User: A tryptophan, in company with two tyrosines and several acidic residues, marks this site on CutA, the periplasmic divalent cation tolerance protein of Gammaproteobacteria.

The target sequence is: MTMPDSPTTARTDCLLVITTVDDRTLADDLAQELVEQRLAACVHILGAGRSVYRWQEEVEDAEEHTLLIKTSAPSYDSLQDWLAQRHPYETPELIALPITQGLPDYLDWIRQCTR

The starting nanobody is: QVQLQESGGGLVQAGGSLRLSCAKSGRTDDINADGWFRQAPGKEREFVAAIRLKNDYTNYADSVKGRFTILRDKGMNTAYLQMNSLEPEDTAVYYCAAGDVQHLSTSRYDFWGQGTQVTVSS

This is the structural model for those sequences.
């Protein structure tokens, strides 16, 4: 018999969302509000790093803070809209990665927090 | 080409208020942010406030938060800086700026006004 056509790409209904901002106070405020609004279960803020990017034919750089946002798929559209309205950048980094596997109790916790 | 026309500067007593205006003219299609900067004697130009035109997000320097407000009039292509509770250290030449920028406070702005003097006396 034939092999499966493609490898299994298991996915949960949980997401890791990544965004960056250039102000630590804003990063702190966004993280707090996302959890309070039940748009995220958890936000982990990575300290300042350097981003290098192209903008209008110039290579620019900036000091940025990265927000690692854990949420559920049903909440993603609301999360994206909420962040986009409050993001300082013209073209914000705001991307979602599927969580393919995780500790079941942790994934359940994400779902509960984002109801 | 975009041109910026500033107005509203002058002399004011400490604790007073002023409102600066910046009218944009020319080809504004690619402008995505308006900003205000200032330069005091002997200091480098510093960021004061800016507004993202697509969502009206505002960013302020720490030294002016709570006292200054950036506003805009979409119909008149005009940005404003309302300055309240002015202090002598706010004395500077204030410049309006506009451009196609990714980051409100740290990006280079493409277009600049001539500057208007604000003097706050004690």

How does it meet the site?

Expert: All structures and effects here are model-based predictions, untested by experiment. Numbering is sequential along each chain and follows no antibody scheme. The binder's CDR3 lies against target Tyr53, Trp55 and Tyr89, while CDR2 follows the stretch from target Ala84 to Glu90.

User: True or false: mutating binder glutamine 102 to arginine would boost affinity.

Expert: False; predicted affinity stays level. Both residues rest against target Tyr53, Trp55 and Tyr89. Arginine trades hydrogen bonds to the backbone of target Glu90 and Thr91 for a salt bridge with Glu64, apparently an even exchange. The starting design remains the current lead.

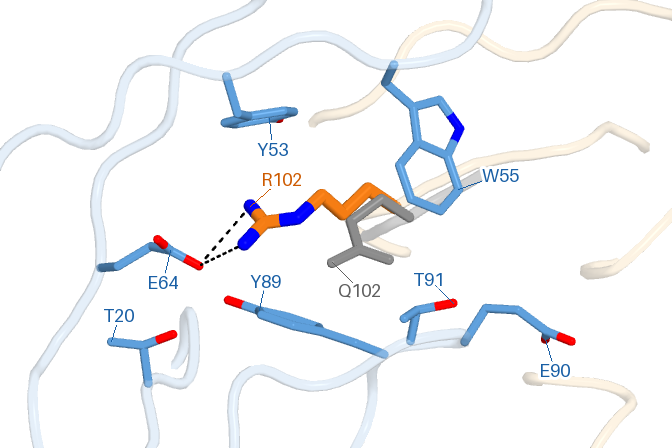
Glutamine 102 (gray) to arginine (orange), with target residues in blue, including Tyr53, Trp55, Glu64 and Tyr89. The close-ups each come from a single predicted structure, whose polar contacts are dashed; the text follows the consensus of the predictions, so the two can differ.

User: How would you describe the impact of valine 101 to lysine?

Expert: Strongly negative, most likely. This CDR3 valine only grazes target Trp55 and Glu90, yet with lysine the binder has no reliable predicted placement. A long, charged side chain may not fit here.

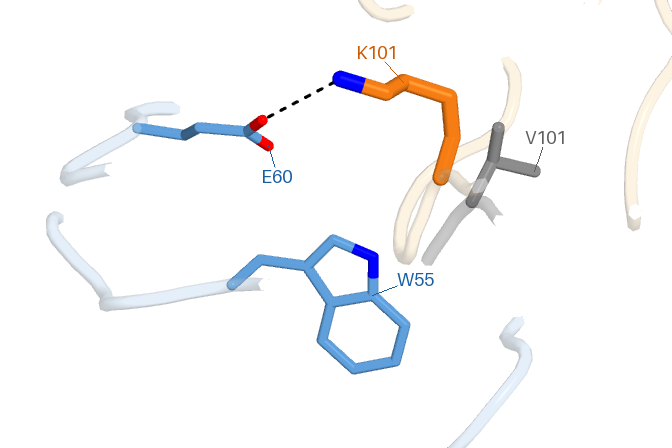
Valine 101 to lysine, with target Trp55 and Glu60.

User: True or false: aspartate 100 to arginine, together with glutamine 102 to arginine, would cost some binding.

Expert: True, binding is predicted to fall. In the current lead, binder Asp100 hydrogen-bonds to target Gln56 and, through its backbone, to Trp55. The variant cannot be placed with confidence. Since Arg102 alone is neutral, adding Arg100 seems to be the trouble in this setting.

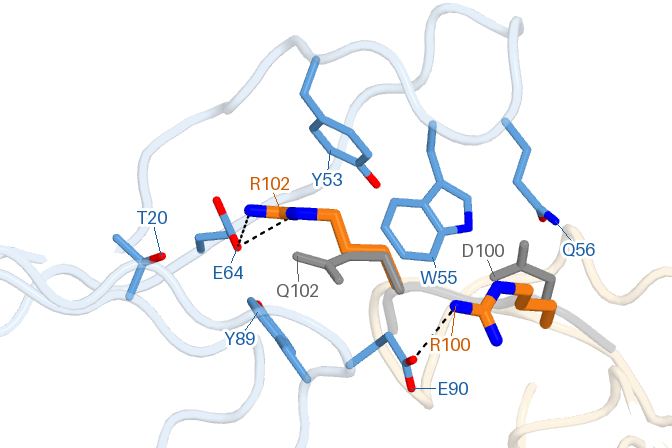
Aspartate 100 and glutamine 102 to arginine, with target residues including Trp55, Gln56, Glu64 and Glu90.

User: Would arginine 52 to threonine, with glutamine 102 to arginine, boost affinity?

Expert: Yes, predicted affinity goes up, and this variant becomes the current lead. In CDR2, Arg52 forms a salt bridge with target Glu90, touches Tyr89 and bonds to the Pro88 backbone; the smaller threonine simply rests on Pro88. The binder shifts, its Lys54 reaches the backbone of target Ala84, His87 and Tyr89, and its Arg102 pairs with target Glu64. As Arg102 alone brings no gain, Thr52 makes the difference, perhaps by letting the binder settle differently.

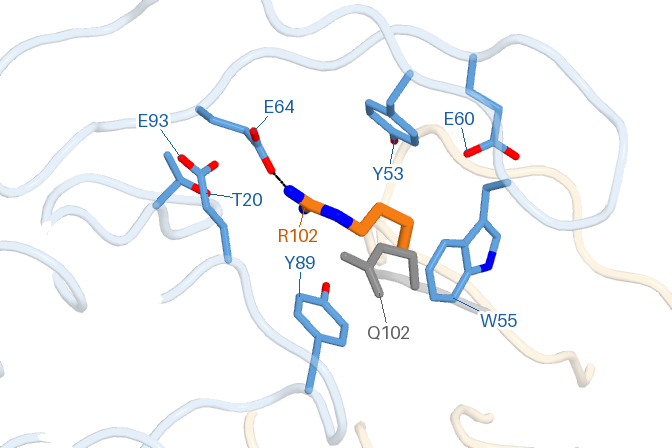
Glutamine 102 to arginine, with target residues including Tyr53, Trp55 and Glu64.

User: What is the impact of leucine 104 to arginine?

Expert: Very negative, the predictions say. Binder Leu104 lies against target Tyr89 and hydrogen-bonds to it through the backbone. With arginine, no dependable complex emerges, possibly because a charged group is a poor substitute for leucine's nonpolar surface.

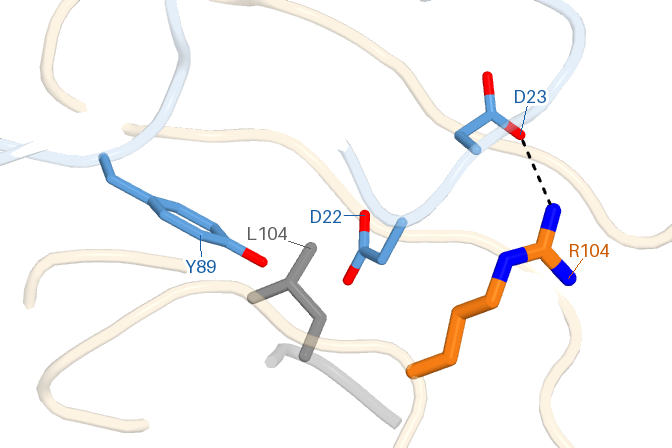
Leucine 104 to arginine, with target Asp22, Asp23 and Tyr89.

User: True or false: arginine 108 to lysine would cost some binding.

Expert: True, much of the predicted binding is lost. Binder Arg108 lies against target Glu58 in a salt bridge. Lysine keeps the charge, yet the binder's position becomes uncertain, suggesting that arginine's reach or broad guanidinium group matters.

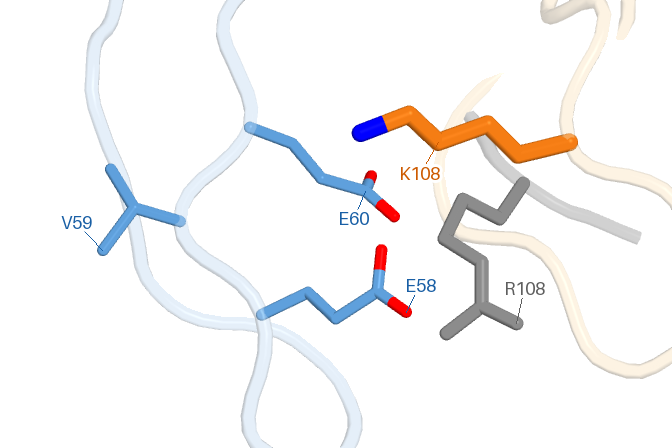
Arginine 108 to lysine, with target Glu58, Val59 and Glu60.

User: True or false: asparagine 55 to serine plus serine 107 to aspartate would boost affinity.

Expert: False; computed affinity drops sharply, with no convincing placement. Binder Asn55 bonds to the backbone of target Arg86 and His87, and binder Ser107 to target Glu60. Serine may be too short for the first role, and aspartate may repel Glu60, but the two effects cannot be separated.

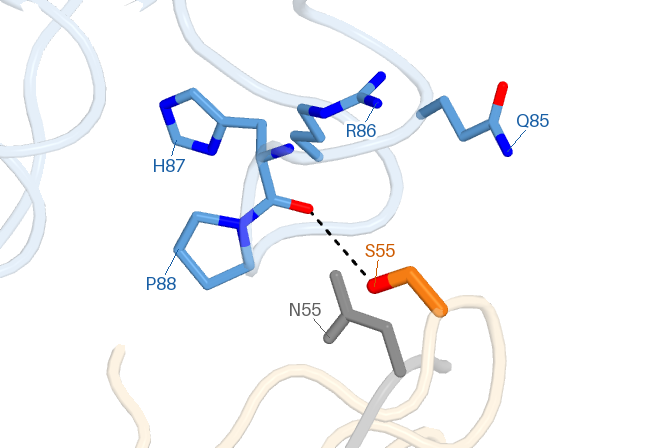
Asparagine 55 to serine, with target Gln85, Arg86, His87 and Pro88.

User: How would you describe the impact of aspartate 100 to arginine on the current lead?

Expert: Positive, most likely, and the mutation is carried forward. Arg100 keeps the backbone hydrogen bond to target Trp55, lies along Trp55 and Gln56, and adds a salt bridge with Glu90. Binder Asn32 also gains a bond to that glutamate, although binder Leu104 leaves target Tyr89. The same arginines at 100 and 102 fare poorly while Arg52 is present, so removing Arg52 plausibly frees Glu90 for a new partner.

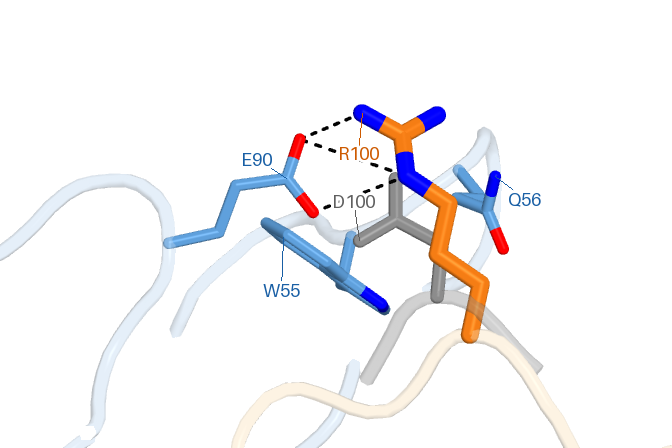
Aspartate 100 to arginine, with target Trp55, Gln56 and Glu90.

User: Would asparagine 55 to serine with histidine 103 to asparagine cost some binding?

Expert: Yes, modelled binding weakens. Ser55 loses asparagine's bonds to the backbone of target Gln85, Arg86 and His87, and neighboring binder Lys54 loses its backbone partners too. Binder His103 bonds to target Tyr53 and contacts Asp22, Ala62 and Tyr89, whereas asparagine keeps only Asp22. Either mutation could be responsible.

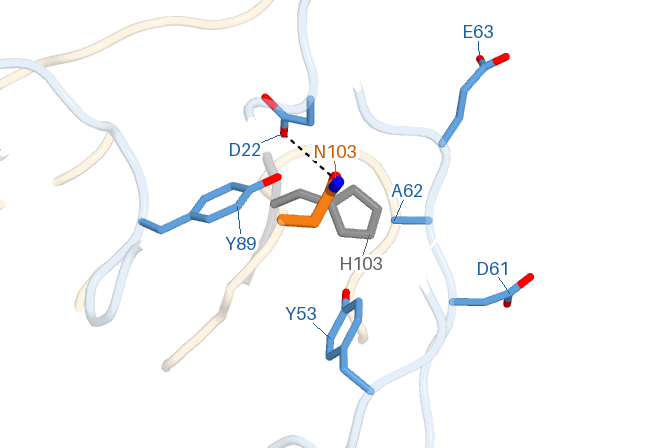
Histidine 103 to asparagine, with target residues including Asp22, Tyr53, Ala62 and Tyr89.

User: True or false: serine 105 to isoleucine would boost affinity.

Expert: False; expected affinity stays level. Neither residue makes lasting contact with the target, so the extra nonpolar surface in CDR3 seems to go unused. Serine stays.

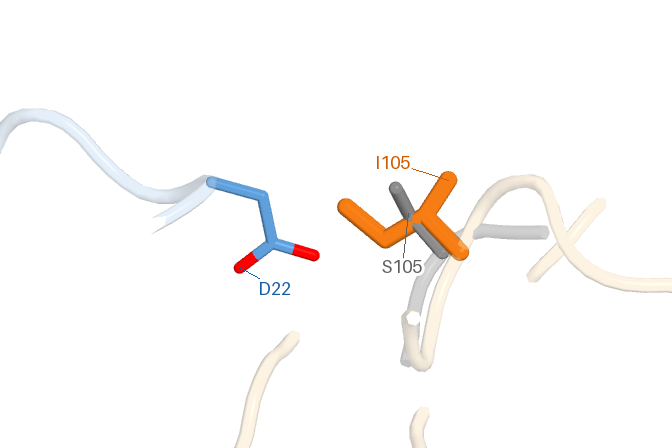
Serine 105 to isoleucine, with target Asp22.

User: What impact does serine 107 to glycine have?

Expert: A positive one, by prediction, making this the current lead. Binder Ser107 no longer holds the target steadily at this stage, and neither does glycine, so contacts do not explain the gain. Glycine might ease a turn in CDR3.

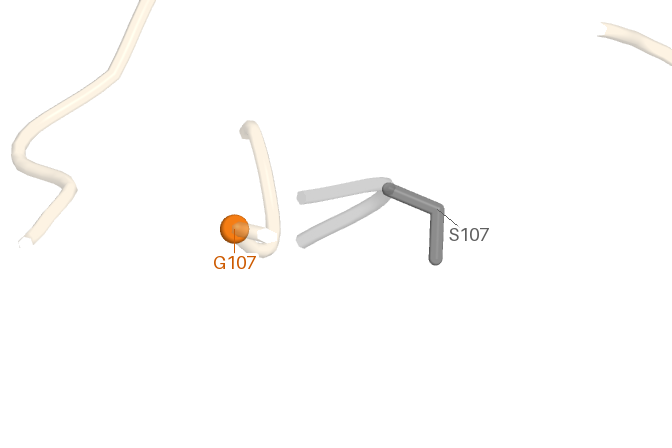
Serine 107 to glycine, with the old binder laid onto the new pose and no target residue near enough to draw.

User: True or false: leucine 53 to phenylalanine plus tyrosine 109 to tryptophan would cost some binding.

Expert: False; predicted binding is retained. Neither binder position engages the target before or after. Binder Arg102 swaps its salt bridge with target Glu64 for a bond to the Thr91 backbone, with no net benefit, so the current lead stands.

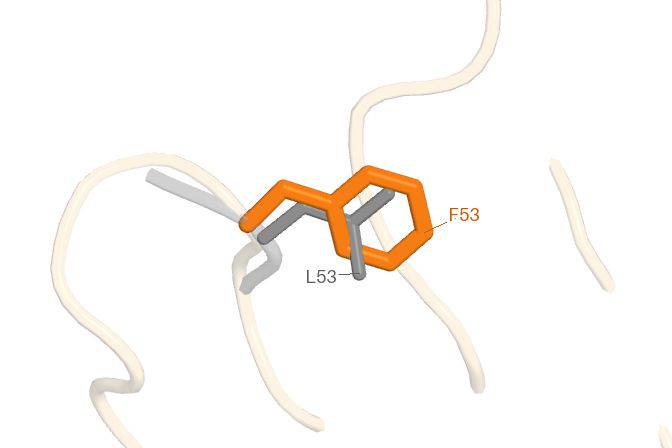
Leucine 53 to phenylalanine, with no target residue near enough to draw.

User: Would asparagine 32 to glycine with asparagine 59 to aspartate boost affinity?

Expert: No, predicted affinity goes down. Glycine removes CDR1's hydrogen bond to target Glu90. Binder Asn59 brushes target Asp23, which an aspartate might repel, and binder Tyr57 loses its bond to that same residue. The blame cannot be assigned to one mutation.

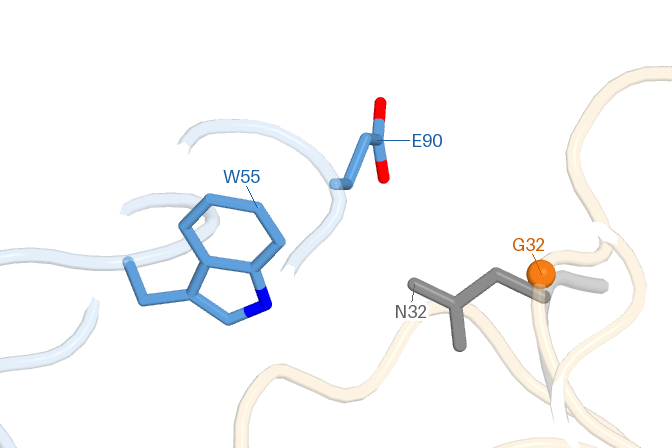
Asparagine 32 to glycine, with target Trp55 and Glu90.

User: How would you describe the impact of arginine 108 to glycine?

Expert: Negative, most likely. In the current lead, Arg108 only skims target Glu58, and glycine makes no lasting contact. So faint a touch hardly explains the predicted loss; since lysine also fares badly, arginine may help shape the loop as well.

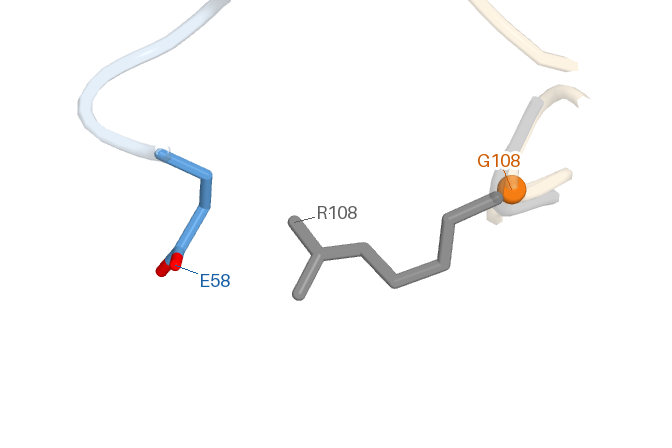
Arginine 108 to glycine, with target Glu58.

User: True or false: valine 101 to aspartate would cost some binding.

Expert: True, and the predicted loss is large. Valine lightly touches target Trp55, while aspartate leaves no trustworthy arrangement of the complex. With both charges failing here, the loop probably needs a compact, nonpolar residue.

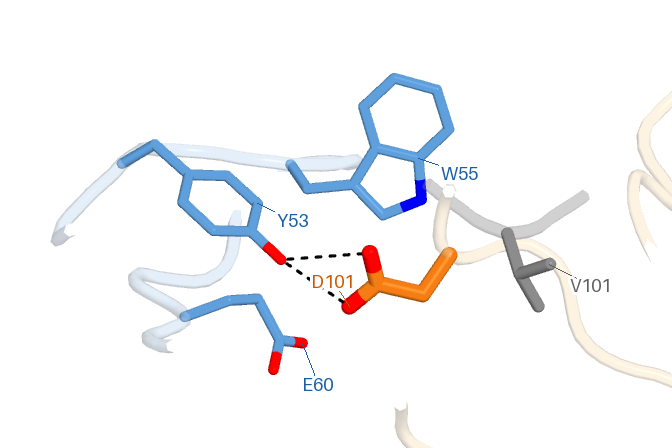
Valine 101 to aspartate, with target Tyr53, Trp55 and Glu60.

User: True or false: arginine 100 to glutamine would boost affinity.

Expert: False; modelled affinity falls steeply. Glutamine bonds to target Trp55 and Gln56 much as the original aspartate does, but target Glu90 loses both its salt bridge and its bond from binder Asn32. This supports the idea that arginine's value here lies in its positive charge reaching Glu90.

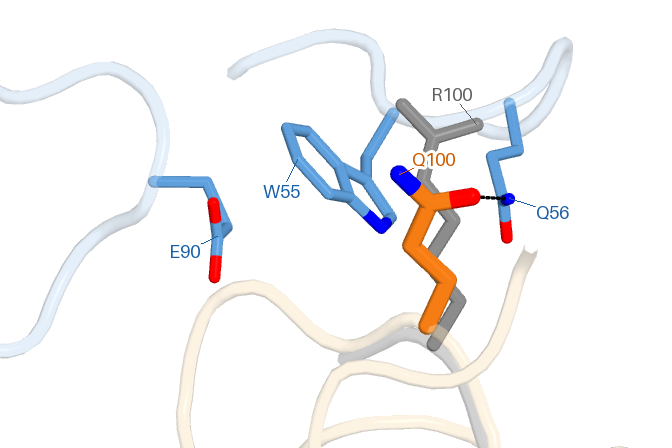
Arginine 100 to glutamine, with target Trp55, Gln56 and Glu90.

User: What is the impact of aspartate 110 to glutamine?

Expert: Negligible, most likely. This CDR3 aspartate has no stable target contact, and glutamine only brushes target Gln56, apparently too lightly to matter. The mutation is not kept.

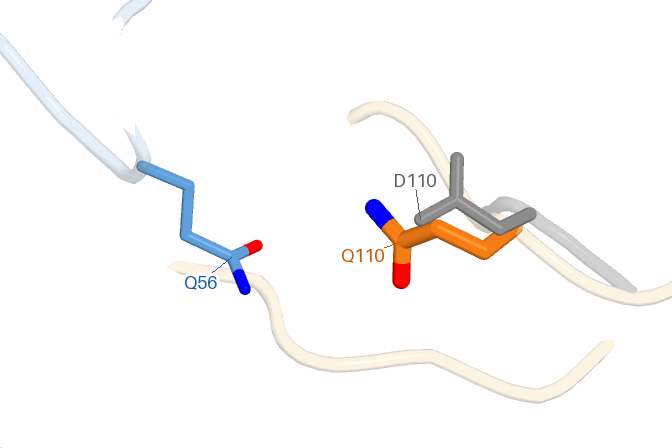
Aspartate 110 to glutamine, with target Gln56.

User: Would leucine 53 to phenylalanine on its own cost some binding?

Expert: No, computed binding is retained. Neither side chain at this CDR2 position has a steady partner on the target, and the current lead is unchanged.

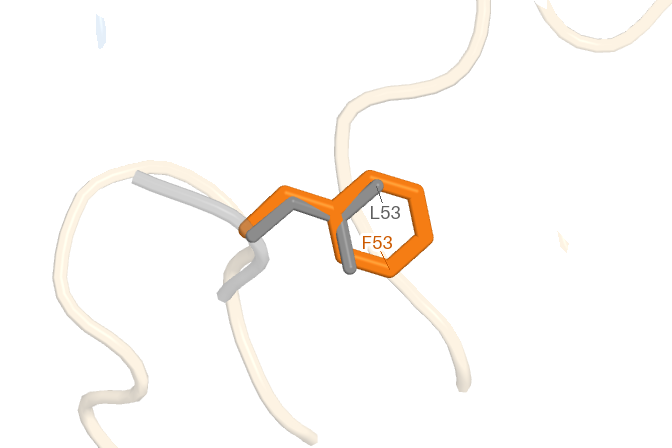
Leucine 53 to phenylalanine, with no target residue within drawing range.

User: Which design comes out best overall?

Expert: The one combining arginine 52 to threonine, aspartate 100 to arginine, glutamine 102 to arginine and serine 107 to glycine. It is predicted to bind far better than the start, with moderate confidence in its interface.

Its sequence is: QVQLQESGGGLVQAGGSLRLSCAKSGRTDDINADGWFRQAPGKEREFVAAITLKNDYTNYADSVKGRFTILRDKGMNTAYLQMNSLEPEDTAVYYCAAGRVRHLSTGRYDFWGQGTQVTVSS

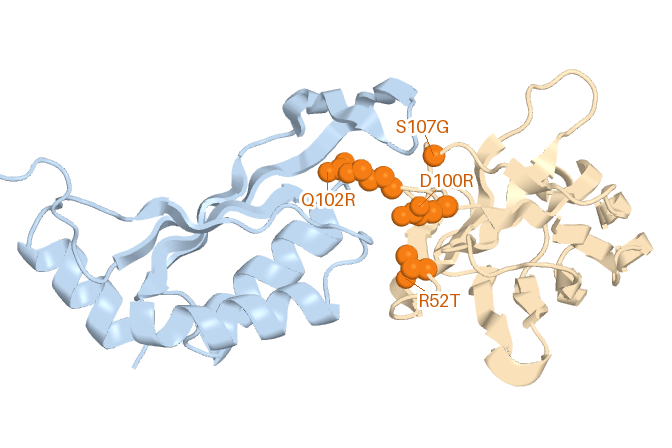
The whole final complex, with the target pale blue, the binder pale orange and the side chains that differ from the start as orange spheres.

User: What does this target want from a binder?

Expert: The predictions favor CDR3 arginines that lie against aromatic residues and end at an acid: binder Arg100 along target Trp55 to Glu90, and binder Arg102 along target Tyr53, Trp55 and Tyr89 to Glu64. They pay off with the small threonine at binder position 52, but not with a third arginine there. Beside them, binder His103 hydrogen-bonds to target Asp22, Tyr53 and Tyr89.

In CDR2, the favored design uses the hydrogen-bond donors Lys54 and Asn55 to hold the target backbone between Ala84 and Tyr89. Binder Tyr57 covers target Leu26 and Pro88 while bonding to Asp23, and Asn32 in CDR1 gives target Glu90 another partner.

The predictions also favor binder Val101, Gly107 and Arg108, despite their scant direct contact. They argue against a charge at 101, arginine at 104, glutamine at 100, and combinations that shorten the hydrogen-bonding side chains at 32, 55 or 103. Extra bulk at binder positions 53, 105 and 109 offers no expected gain.